# Mutating a nanobody against Cas2

The nanobody covered a surface of Cas2, a bacterial CRISPR-associated endoribonuclease, made up of a helix, the loop that follows it and parts of the neighbouring strands. Along the helix, nonpolar side chains lay beside charged ones.

Target sequence: MARRRHLIAYDIADERRLRRVVKVMESYGERLQYSVFLCDMSPGGLARWRSEILDVIDLSVDSVVVIDVGSPGQEDLTVIGAPRTLPRSGAMIV

Starting nanobody: QVQLQESGGGLVQAGGSLRLSCAVSGSVSDIDLMGWYRQAPGKQREFVASITSSGKTQYRDSVKGRFTISRDNAKNTVYLQMNSLKPEDTAVYYCNAQFIDYSGGPTLKSYWGQGTQVTVSS

The predicted pose of the binder on its target:
């Protein structure tokens, strides 16, 4: 079950939905920026994350951008400035 | 290899009805979200309605009570029943289907149809 690393950014128009989205994202990955997460997900993890996000967001005004960046640790990722916690190599428990 | 084909658009008078269909073909197994978007000339594409594989729906507020989305999972087809049509519903209507593609590693895919014109005259 190969995990794929996803960069996920969101723009949520309502504060209550935003809090719910953040709770979902914290279950799947590490925060890079206020509304940007890096999530290592198996096929089952991606499916569960997607179901949870679709239950929360309002498709008329919210947006979620998903970029598949490949196998964990294979991407060129640079942080300029304050350090960030990245998902651990090999596993993310959801 | 995945293809979306919309049908059912046309010209209708205000107050009339149309039923849009969108069939998804190709190597696709579990489409978890299907939906309709629309784009009027000079405007950005906007969300109209969506339905999940479990049947949960969302609608743009301006179409609630007038439009009904439904799907036939065996045929990979989504429908939009549009009643009480208004001139402001005039647009090209696009079908969207999203699913997780497992064939090369799990990736989220999104495919669009070519669109079908809906014109509502006063």
């Amino acid at each position: 079950m190969a995990r794929r690393r996803h960069l996920i950014a969101y723009d949520i128009a309502d504060e209550r939905r935003l809090r719910r989205v953040v709770k979902v994202m914290e279950s799947y990955g590490e925060r890079l920026q206020y509304s940007v997460f890096l999530c290592d997900m198996s096929p089952g993890g991606l499916a569960r994350w997607r179901s949870e996000i679709l239950d929360v967001i309002d498709l008329s005004v919210d947006s979620v951008v998903v970029i598949d960046v490949g196998s964990p640790g294979q991407e060129d990722l640079t942080v300029i400035g304050a350090p960030r916690t990245l998902p651990r190599s090999g596993a993310m428990i959801v | 290899q995945v293809q979306l084909q919309e049908s059912g658009g046309g010209l209708v008078q205000a107050g009339g009805s149309l039923r849009l269909s969108c069939a998804v073909s190709g190597s696709v197994s579990d489409i978890d979200l299907m939906g309709w978007y629309r784009q009027a000339p000079g405007k950005q594409r906007e969300f109209v309605a969506s339905i999940t594989s479990s049947g949960k729906t969302q609608y743009r507020d301006s179409v609630k009570g007038r439009f009904t989305i439904s799907r036939d999972n065996a045929k990979n087809t989504v429908y939009l029943q549009m009643n009480s049509l208004k001139p402001e519903d005039t647009a090209v209507y696009y079908c969207n289907a999203q699913f997780i593609d497992y064939s090369g590693g799990p990736t989220l895919k999104s495919y669009w149809g070519q669109g079908t014109q809906v014109t509502v005259s006063s």

Structures and binding effects alike were predicted rather than measured, and may be mistaken. Numbering is sequential along each chain and follows no antibody scheme.

At the start, R50 in the Cas2 helix formed a salt bridge with nanobody D32, a hydrogen bond with Q98 and a packing contact with L108. The nanobody's CDR2 loop and framework residue F47 met the end of the helix and the following loop, while CDR3 covered the beginning of the helix and the strands. Each round tested one mutation against the incumbent, the best design so far.

## Round 1: K to N at position 56

Mutating K to N at position 56, in CDR2, was predicted to be neutral. The lysine had formed a salt bridge with Cas2 D55, which the shorter, uncharged asparagine scarcely reached. Elsewhere, nanobody L33 gained packing against Cas2 L59. The salt bridge seemed dispensable in this setting, but with no advantage the mutation was not kept.

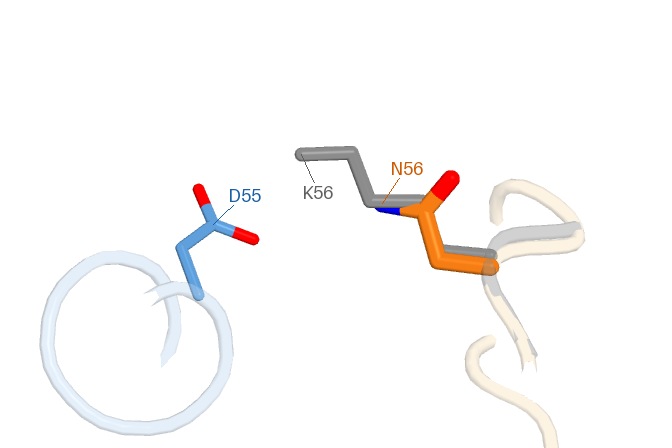
K to N at position 56, with the old side chain in gray, the new one in orange and Cas2 D55 in blue. In every panel, a dashed line is a polar contact in that particular model; the text goes by what most predictions agree on, which may be fewer bonds.

## Round 2: L to R at position 33

With L to R at position 33, in CDR1, the nanobody was predicted to bind far worse. Leucine had rested against Cas2 L54, whereas the variant could not be placed reliably on the target. A charged group probably suited this nonpolar contact poorly, and leucine stayed.

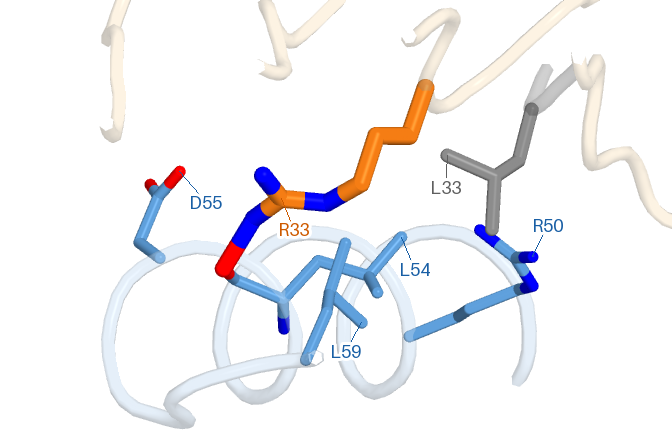
L to R at position 33, with Cas2 R50, L54, D55 and L59.

## Round 3: L to A at position 33

Predicted affinity decreased sharply for L to A at position 33. Again no dependable binding geometry emerged. Alanine carries no charge, so the likely problem was the removal of the nonpolar bulk that had reached Cas2 L54.

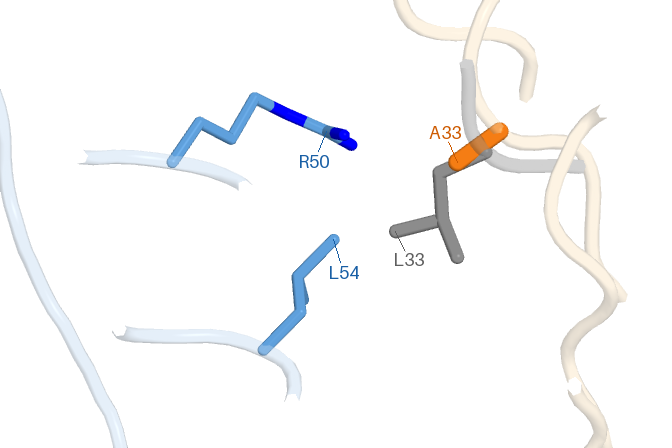
L to A at position 33, beside Cas2 R50 and L54.

## Round 4: L to W at position 108

The calculation strongly disfavored L to W at position 108, in CDR3. Leucine had packed against Cas2 R50, but with tryptophan the arrangement of the complex was uncertain. The large indole ring may not have fitted among the side chains surrounding that arginine.

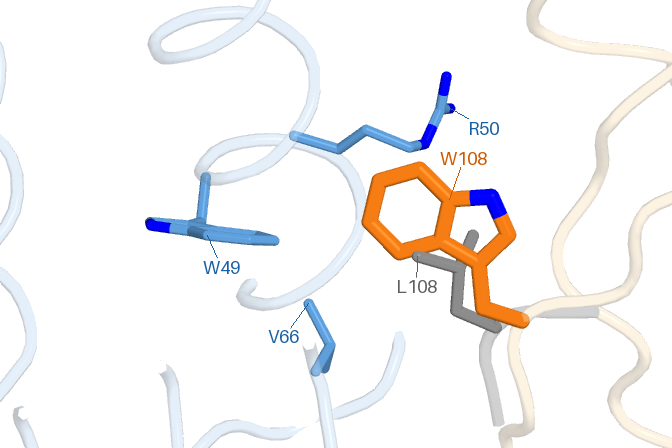
L to W at position 108, with Cas2 W49, R50 and V66.

## Round 5: Q to R at position 58

Changing Q to R at position 58, in CDR2, was predicted to be highly deleterious. Glutamine had hydrogen-bonded to the backbone of Cas2 I57 and L59 and lain against L59. The variant had no trustworthy pose, perhaps because a longer, charged side chain could not reproduce that close fit to the loop.

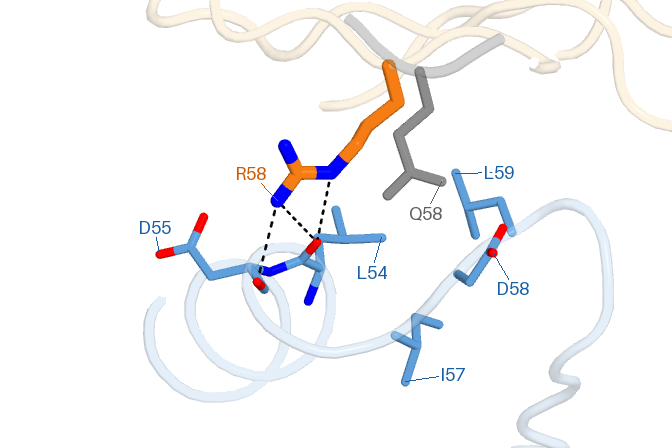
Q to R at position 58, near Cas2 I57, D58 and L59.

## Round 6: Y to M at position 102

The CDR3 mutation Y to M at position 102 left predicted affinity about the same. Methionine packed against Cas2 P43 as tyrosine had, suggesting that this contact needed no aromatic ring. The starting design remained the incumbent.

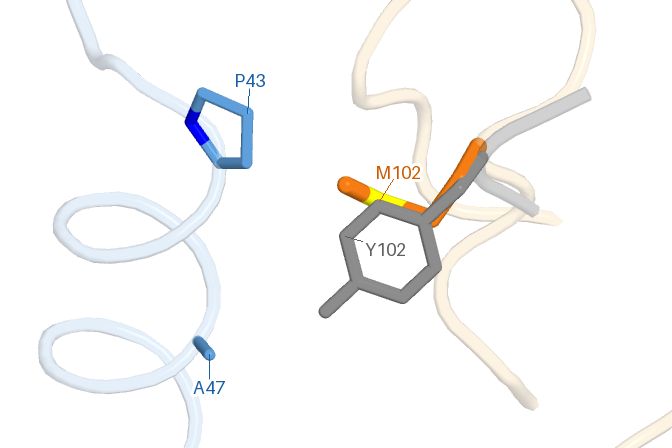
Y to M at position 102, with Cas2 P43 and A47.

## Round 7: Y to T at position 102

With Y to T at position 102, the nanobody was predicted to bind better. Threonine preserved the contact with Cas2 P43, and nanobody P106 gained a backbone hydrogen bond to Cas2 H6. Being smaller than tyrosine or methionine and branched near the backbone, threonine may have let CDR3 settle more favorably. This variant became the incumbent.

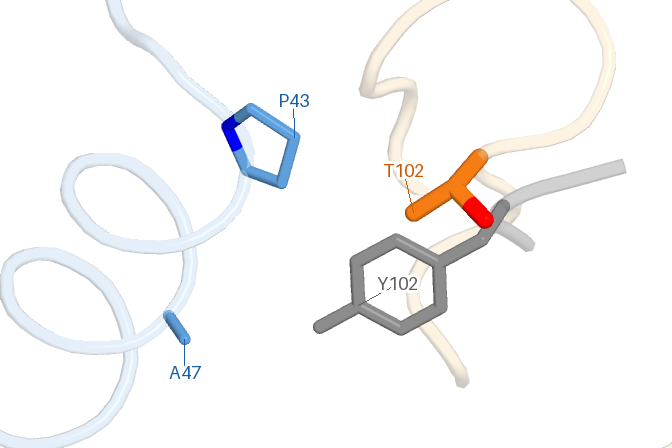
Y to T at position 102, with Cas2 P43 and A47.

## Round 8: D to Y at position 32

The variant carrying D to Y at position 32, in CDR1, underperformed the new incumbent in silico. Tyrosine packed against Cas2 R50 and L54 but gave up the salt bridge to R50. Nanobody Q98 also lost its hydrogen bond to that arginine, and L108 its packing. The aspartate plausibly both balanced the arginine's charge and held it in place for other partners.

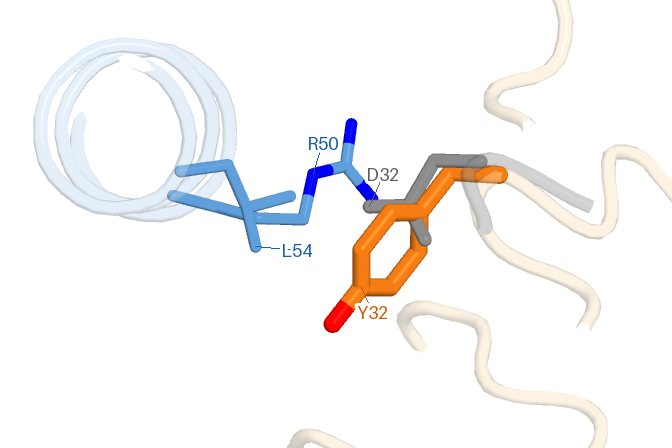
D to Y at position 32, beside Cas2 R50 and L54.

## Round 9: P to F at position 106

Predicted affinity decreased with P to F at position 106, in CDR3. Phenylalanine retained proline's contacts with Cas2 R4, S42 and P43 and added L46. However, the backbone hydrogen bond to Cas2 H6 disappeared, and nanobody T102 came away from P43. Accommodating the ring may have displaced the loop.

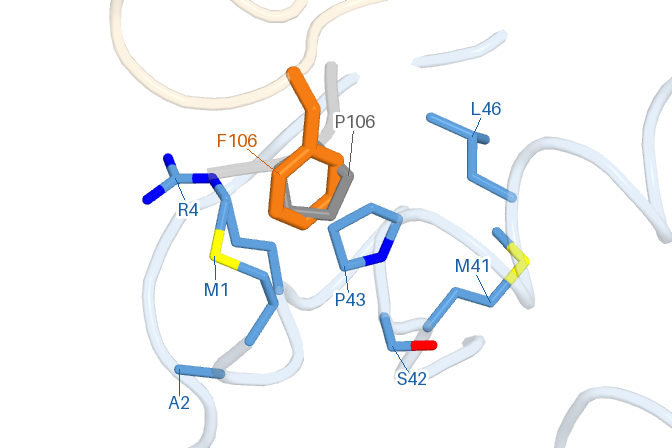
P to F at position 106, among Cas2 R4, S42, P43 and L46.

## Round 10: Q to R at position 58

Now combined with T102, Q to R at position 58 was predicted to bind far worse than the incumbent. Arginine hydrogen-bonded to the backbone of Cas2 L54, in the helix, in place of glutamine's contacts with I57 and L59. This supported the inference that position 58 needed to engage the target's loop.

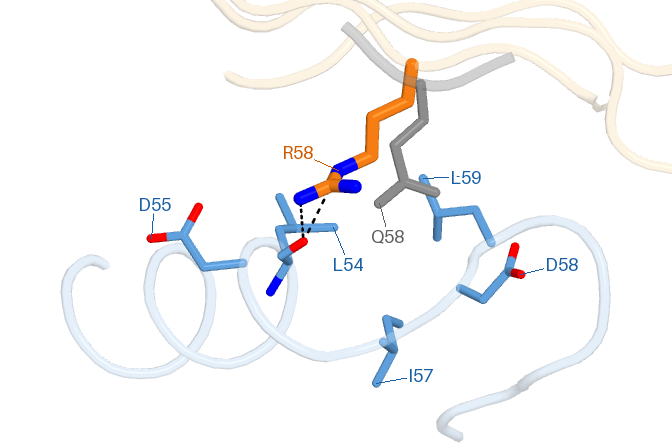
Q to R at position 58, with Cas2 L54, I57 and L59.

## Round 11: S to K at position 54

The calculation neither favored nor disfavored S to K at position 54, in CDR2. Neither side chain made a consistent contact with the target, which probably explained the indifference, although nanobody D32 picked up packing against Cas2 R50. Serine was retained.

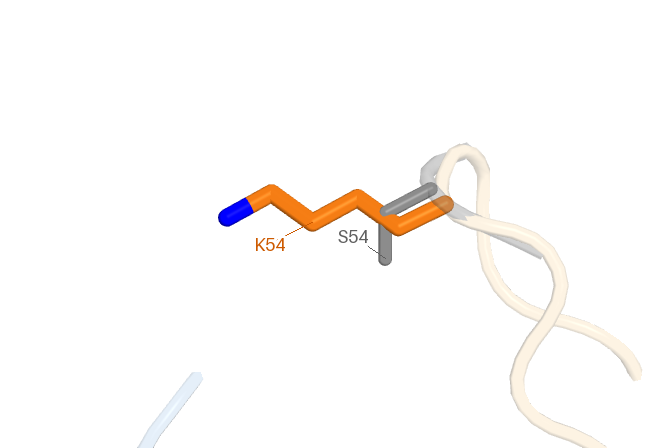
S to K at position 54, with no Cas2 residue near enough to be drawn.

## Round 12: G to R at position 105

Mutating G to R at position 105, in CDR3, was predicted to be deleterious. Glycine had only grazed Cas2 R4, while arginine pressed against it, bringing like charges together. Nanobody P106 lost its packing with R4 and its hydrogen bond to H6, and T102 lost contact with Cas2 P43. Repulsion, reduced backbone flexibility or both may have unsettled the loop.

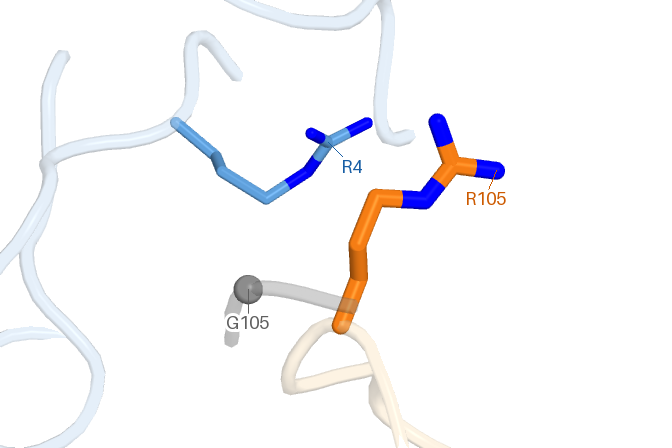
G to R at position 105, beside Cas2 R4.

## Round 13: L to V at position 33

The nanobody with L to V at position 33 was predicted to bind worse. In the incumbent, leucine spanned Cas2 R50 and L54, but valine reached only R50. As valine is also nonpolar but a carbon shorter, reach appeared to matter alongside hydrophobicity.

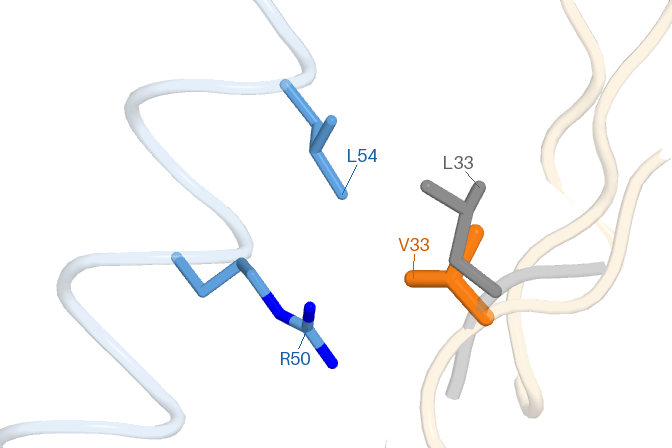
L to V at position 33, with Cas2 R50 and L54.

## Round 14: K to R at position 56

Predicted affinity was essentially unchanged by K to R at position 56. Arginine kept the salt bridge with Cas2 D55, packed against that residue and hydrogen-bonded to the backbone of L54 and D55. The added contacts brought no evident gain, for reasons the structure did not reveal, and lysine stayed.

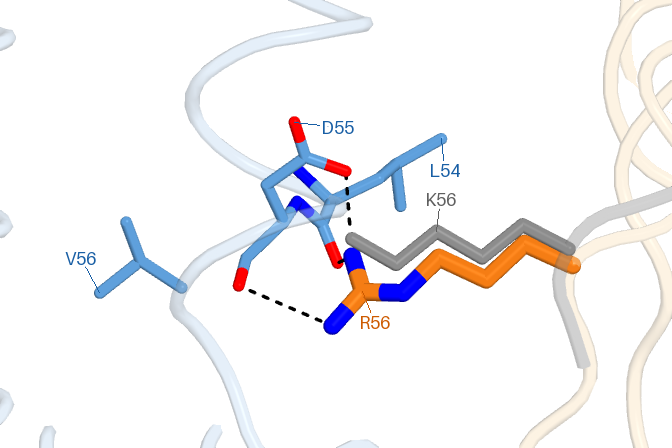
K to R at position 56, near Cas2 L54, D55 and V56.

## Round 15: P to A at position 106

Changing P to A at position 106 was predicted to be neutral, and it was not carried forward. Alanine lay against Cas2 P43 and L46, giving up the contacts with R4, S42 and H6, while nanobody T102 lost its packing with P43. Phenylalanine had caused the last two losses as well, so its penalty more likely arose from bulk. The H6 hydrogen bond also now seemed an incomplete explanation for round 7.

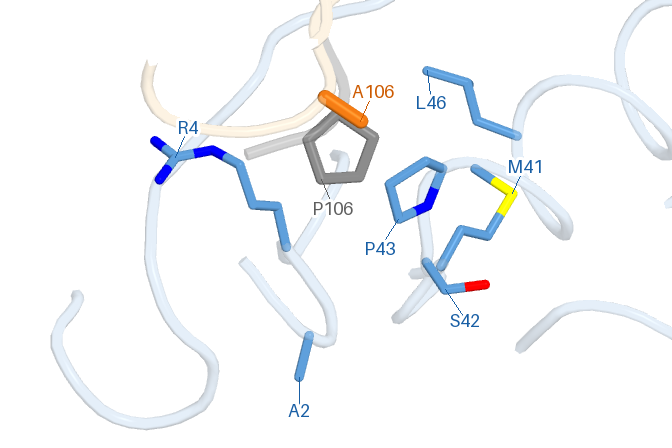
P to A at position 106, among Cas2 R4, S42, P43 and L46.

## Round 16: G to D at position 104

The variant with G to D at position 104, in CDR3, roughly matched the incumbent in silico. An aspartate could in principle pair with Cas2 R4, but it remained at the fringe of that residue, as glycine had. No salt bridge formed, and the incumbent stood.

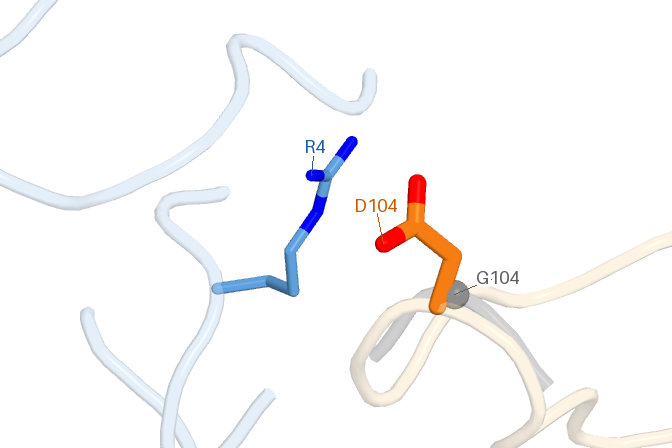
G to D at position 104, with Cas2 R4.

## Round 17: L to N at position 33

The mutation L to N at position 33 was heavily disfavored by the calculation. Asparagine hardly met Cas2 R50 and L54, against which leucine had packed. Its branching resembles leucine's, but its polar amide was presumably a poor partner for this patch.

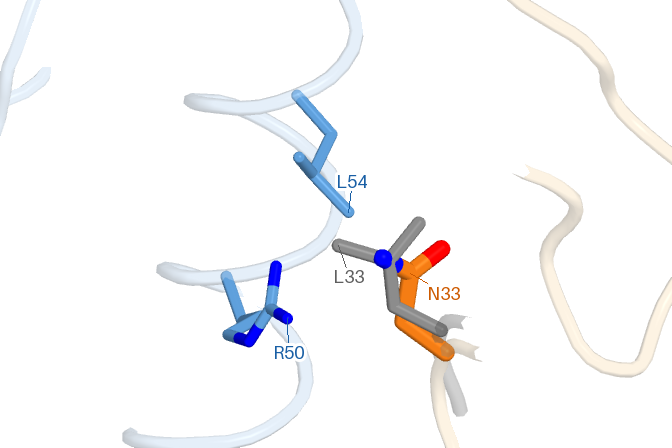
L to N at position 33, beside Cas2 R50 and L54.

## Round 18: Q to W at position 58

Predicted affinity increased with Q to W at position 58. Tryptophan kept a hydrogen bond to the backbone of Cas2 I57, lost the one to L59, and packed across L54, D58 and L59. Indole combines a hydrogen-bond donor with a broad nonpolar face, which probably suited this junction of helix and loop.

Neighbouring contacts shifted too. Nanobody L33 exchanged Cas2 L54 for L59, and nanobody D32 gained packing against R50. Nanobody K56 lost its salt bridge with Cas2 D55 and gained a hydrogen bond to the backbone of L54. The variant, carrying W58 and T102, became the incumbent.

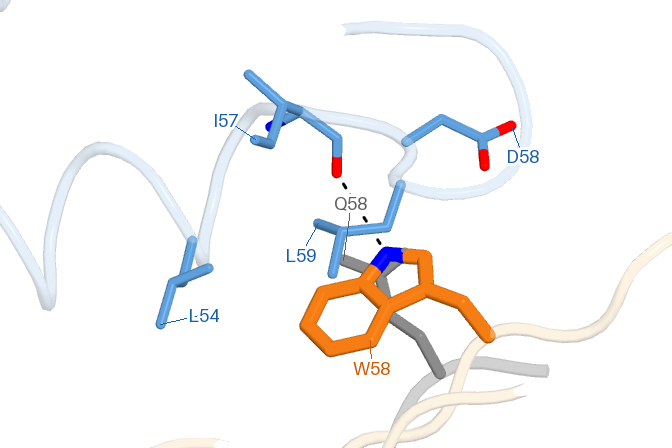
Q to W at position 58, with Cas2 L54, I57, D58 and L59.

## Round 19: K to Q at position 56

With K to Q at position 56, the nanobody was predicted to bind much worse. Lysine had hydrogen-bonded to the backbone of Cas2 L54 and D55, and the variant gave no reliable complex. Since uncharged asparagine had been tolerated in round 1, a general need for positive charge could not explain this. Lysine may have become more important beside W58, but both the replacement and the background differed, so the cause remained open.

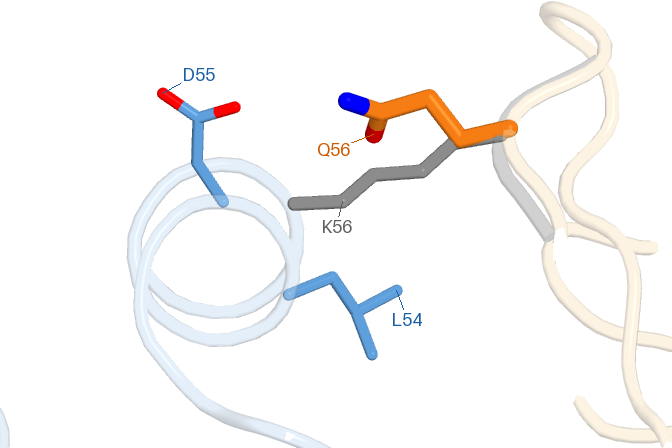
K to Q at position 56, laid onto the earlier design's pose, with Cas2 L54 and D55.

## The resulting design: Q to W at position 58 and Y to T at position 102

The best design overall was the incumbent from round 18. It was predicted to bind far better than the starting nanobody, with moderate confidence in its modelled interface.

Final nanobody: QVQLQESGGGLVQAGGSLRLSCAVSGSVSDIDLMGWYRQAPGKQREFVASITSSGKTWYRDSVKGRFTISRDNAKNTVYLQMNSLKPEDTAVYYCNAQFIDTSGGPTLKSYWGQGTQVTVSS

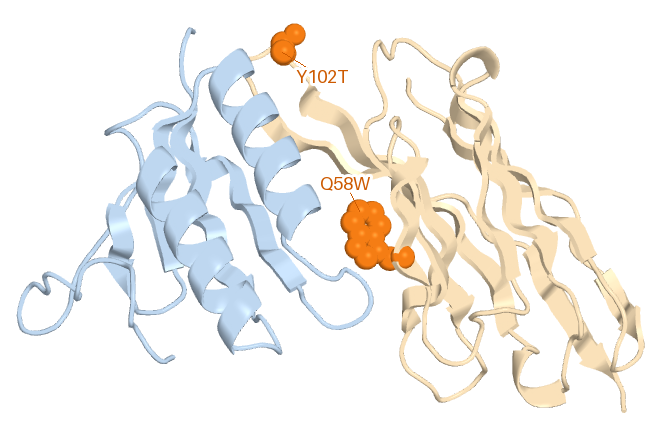
The whole final complex, with Cas2 in pale blue, the nanobody in pale orange and its W58 and T102 side chains as orange spheres.

## What this Cas2 surface wants from a binder

Around Cas2 R50, the predictions favored an acidic partner at nanobody position 32, accompanied by Q98 and flanked by leucines at 33 and 108. Position 33 appeared to need both nonpolar character and sufficient reach. Where the target's helix joined its loop, they favored tryptophan at 58, offering broad packing and a hydrogen bond to the backbone, with lysine retained at 56.

Near Cas2 P43, compact threonine was preferred at nanobody position 102, and either proline or alanine served at 106. Nanobody F47, Q98, I100 and T107 contacted the target in both the starting and final designs, but their preferences went untested.

The predictions disfavored shorter, polar or charged side chains at 33, aromatic bulk at 32, 106 and 108, arginine at 58 or 105, and glutamine at 56 alongside W58. Charges added at 54 and 104, which made little or no contact with Cas2, offered no predicted benefit.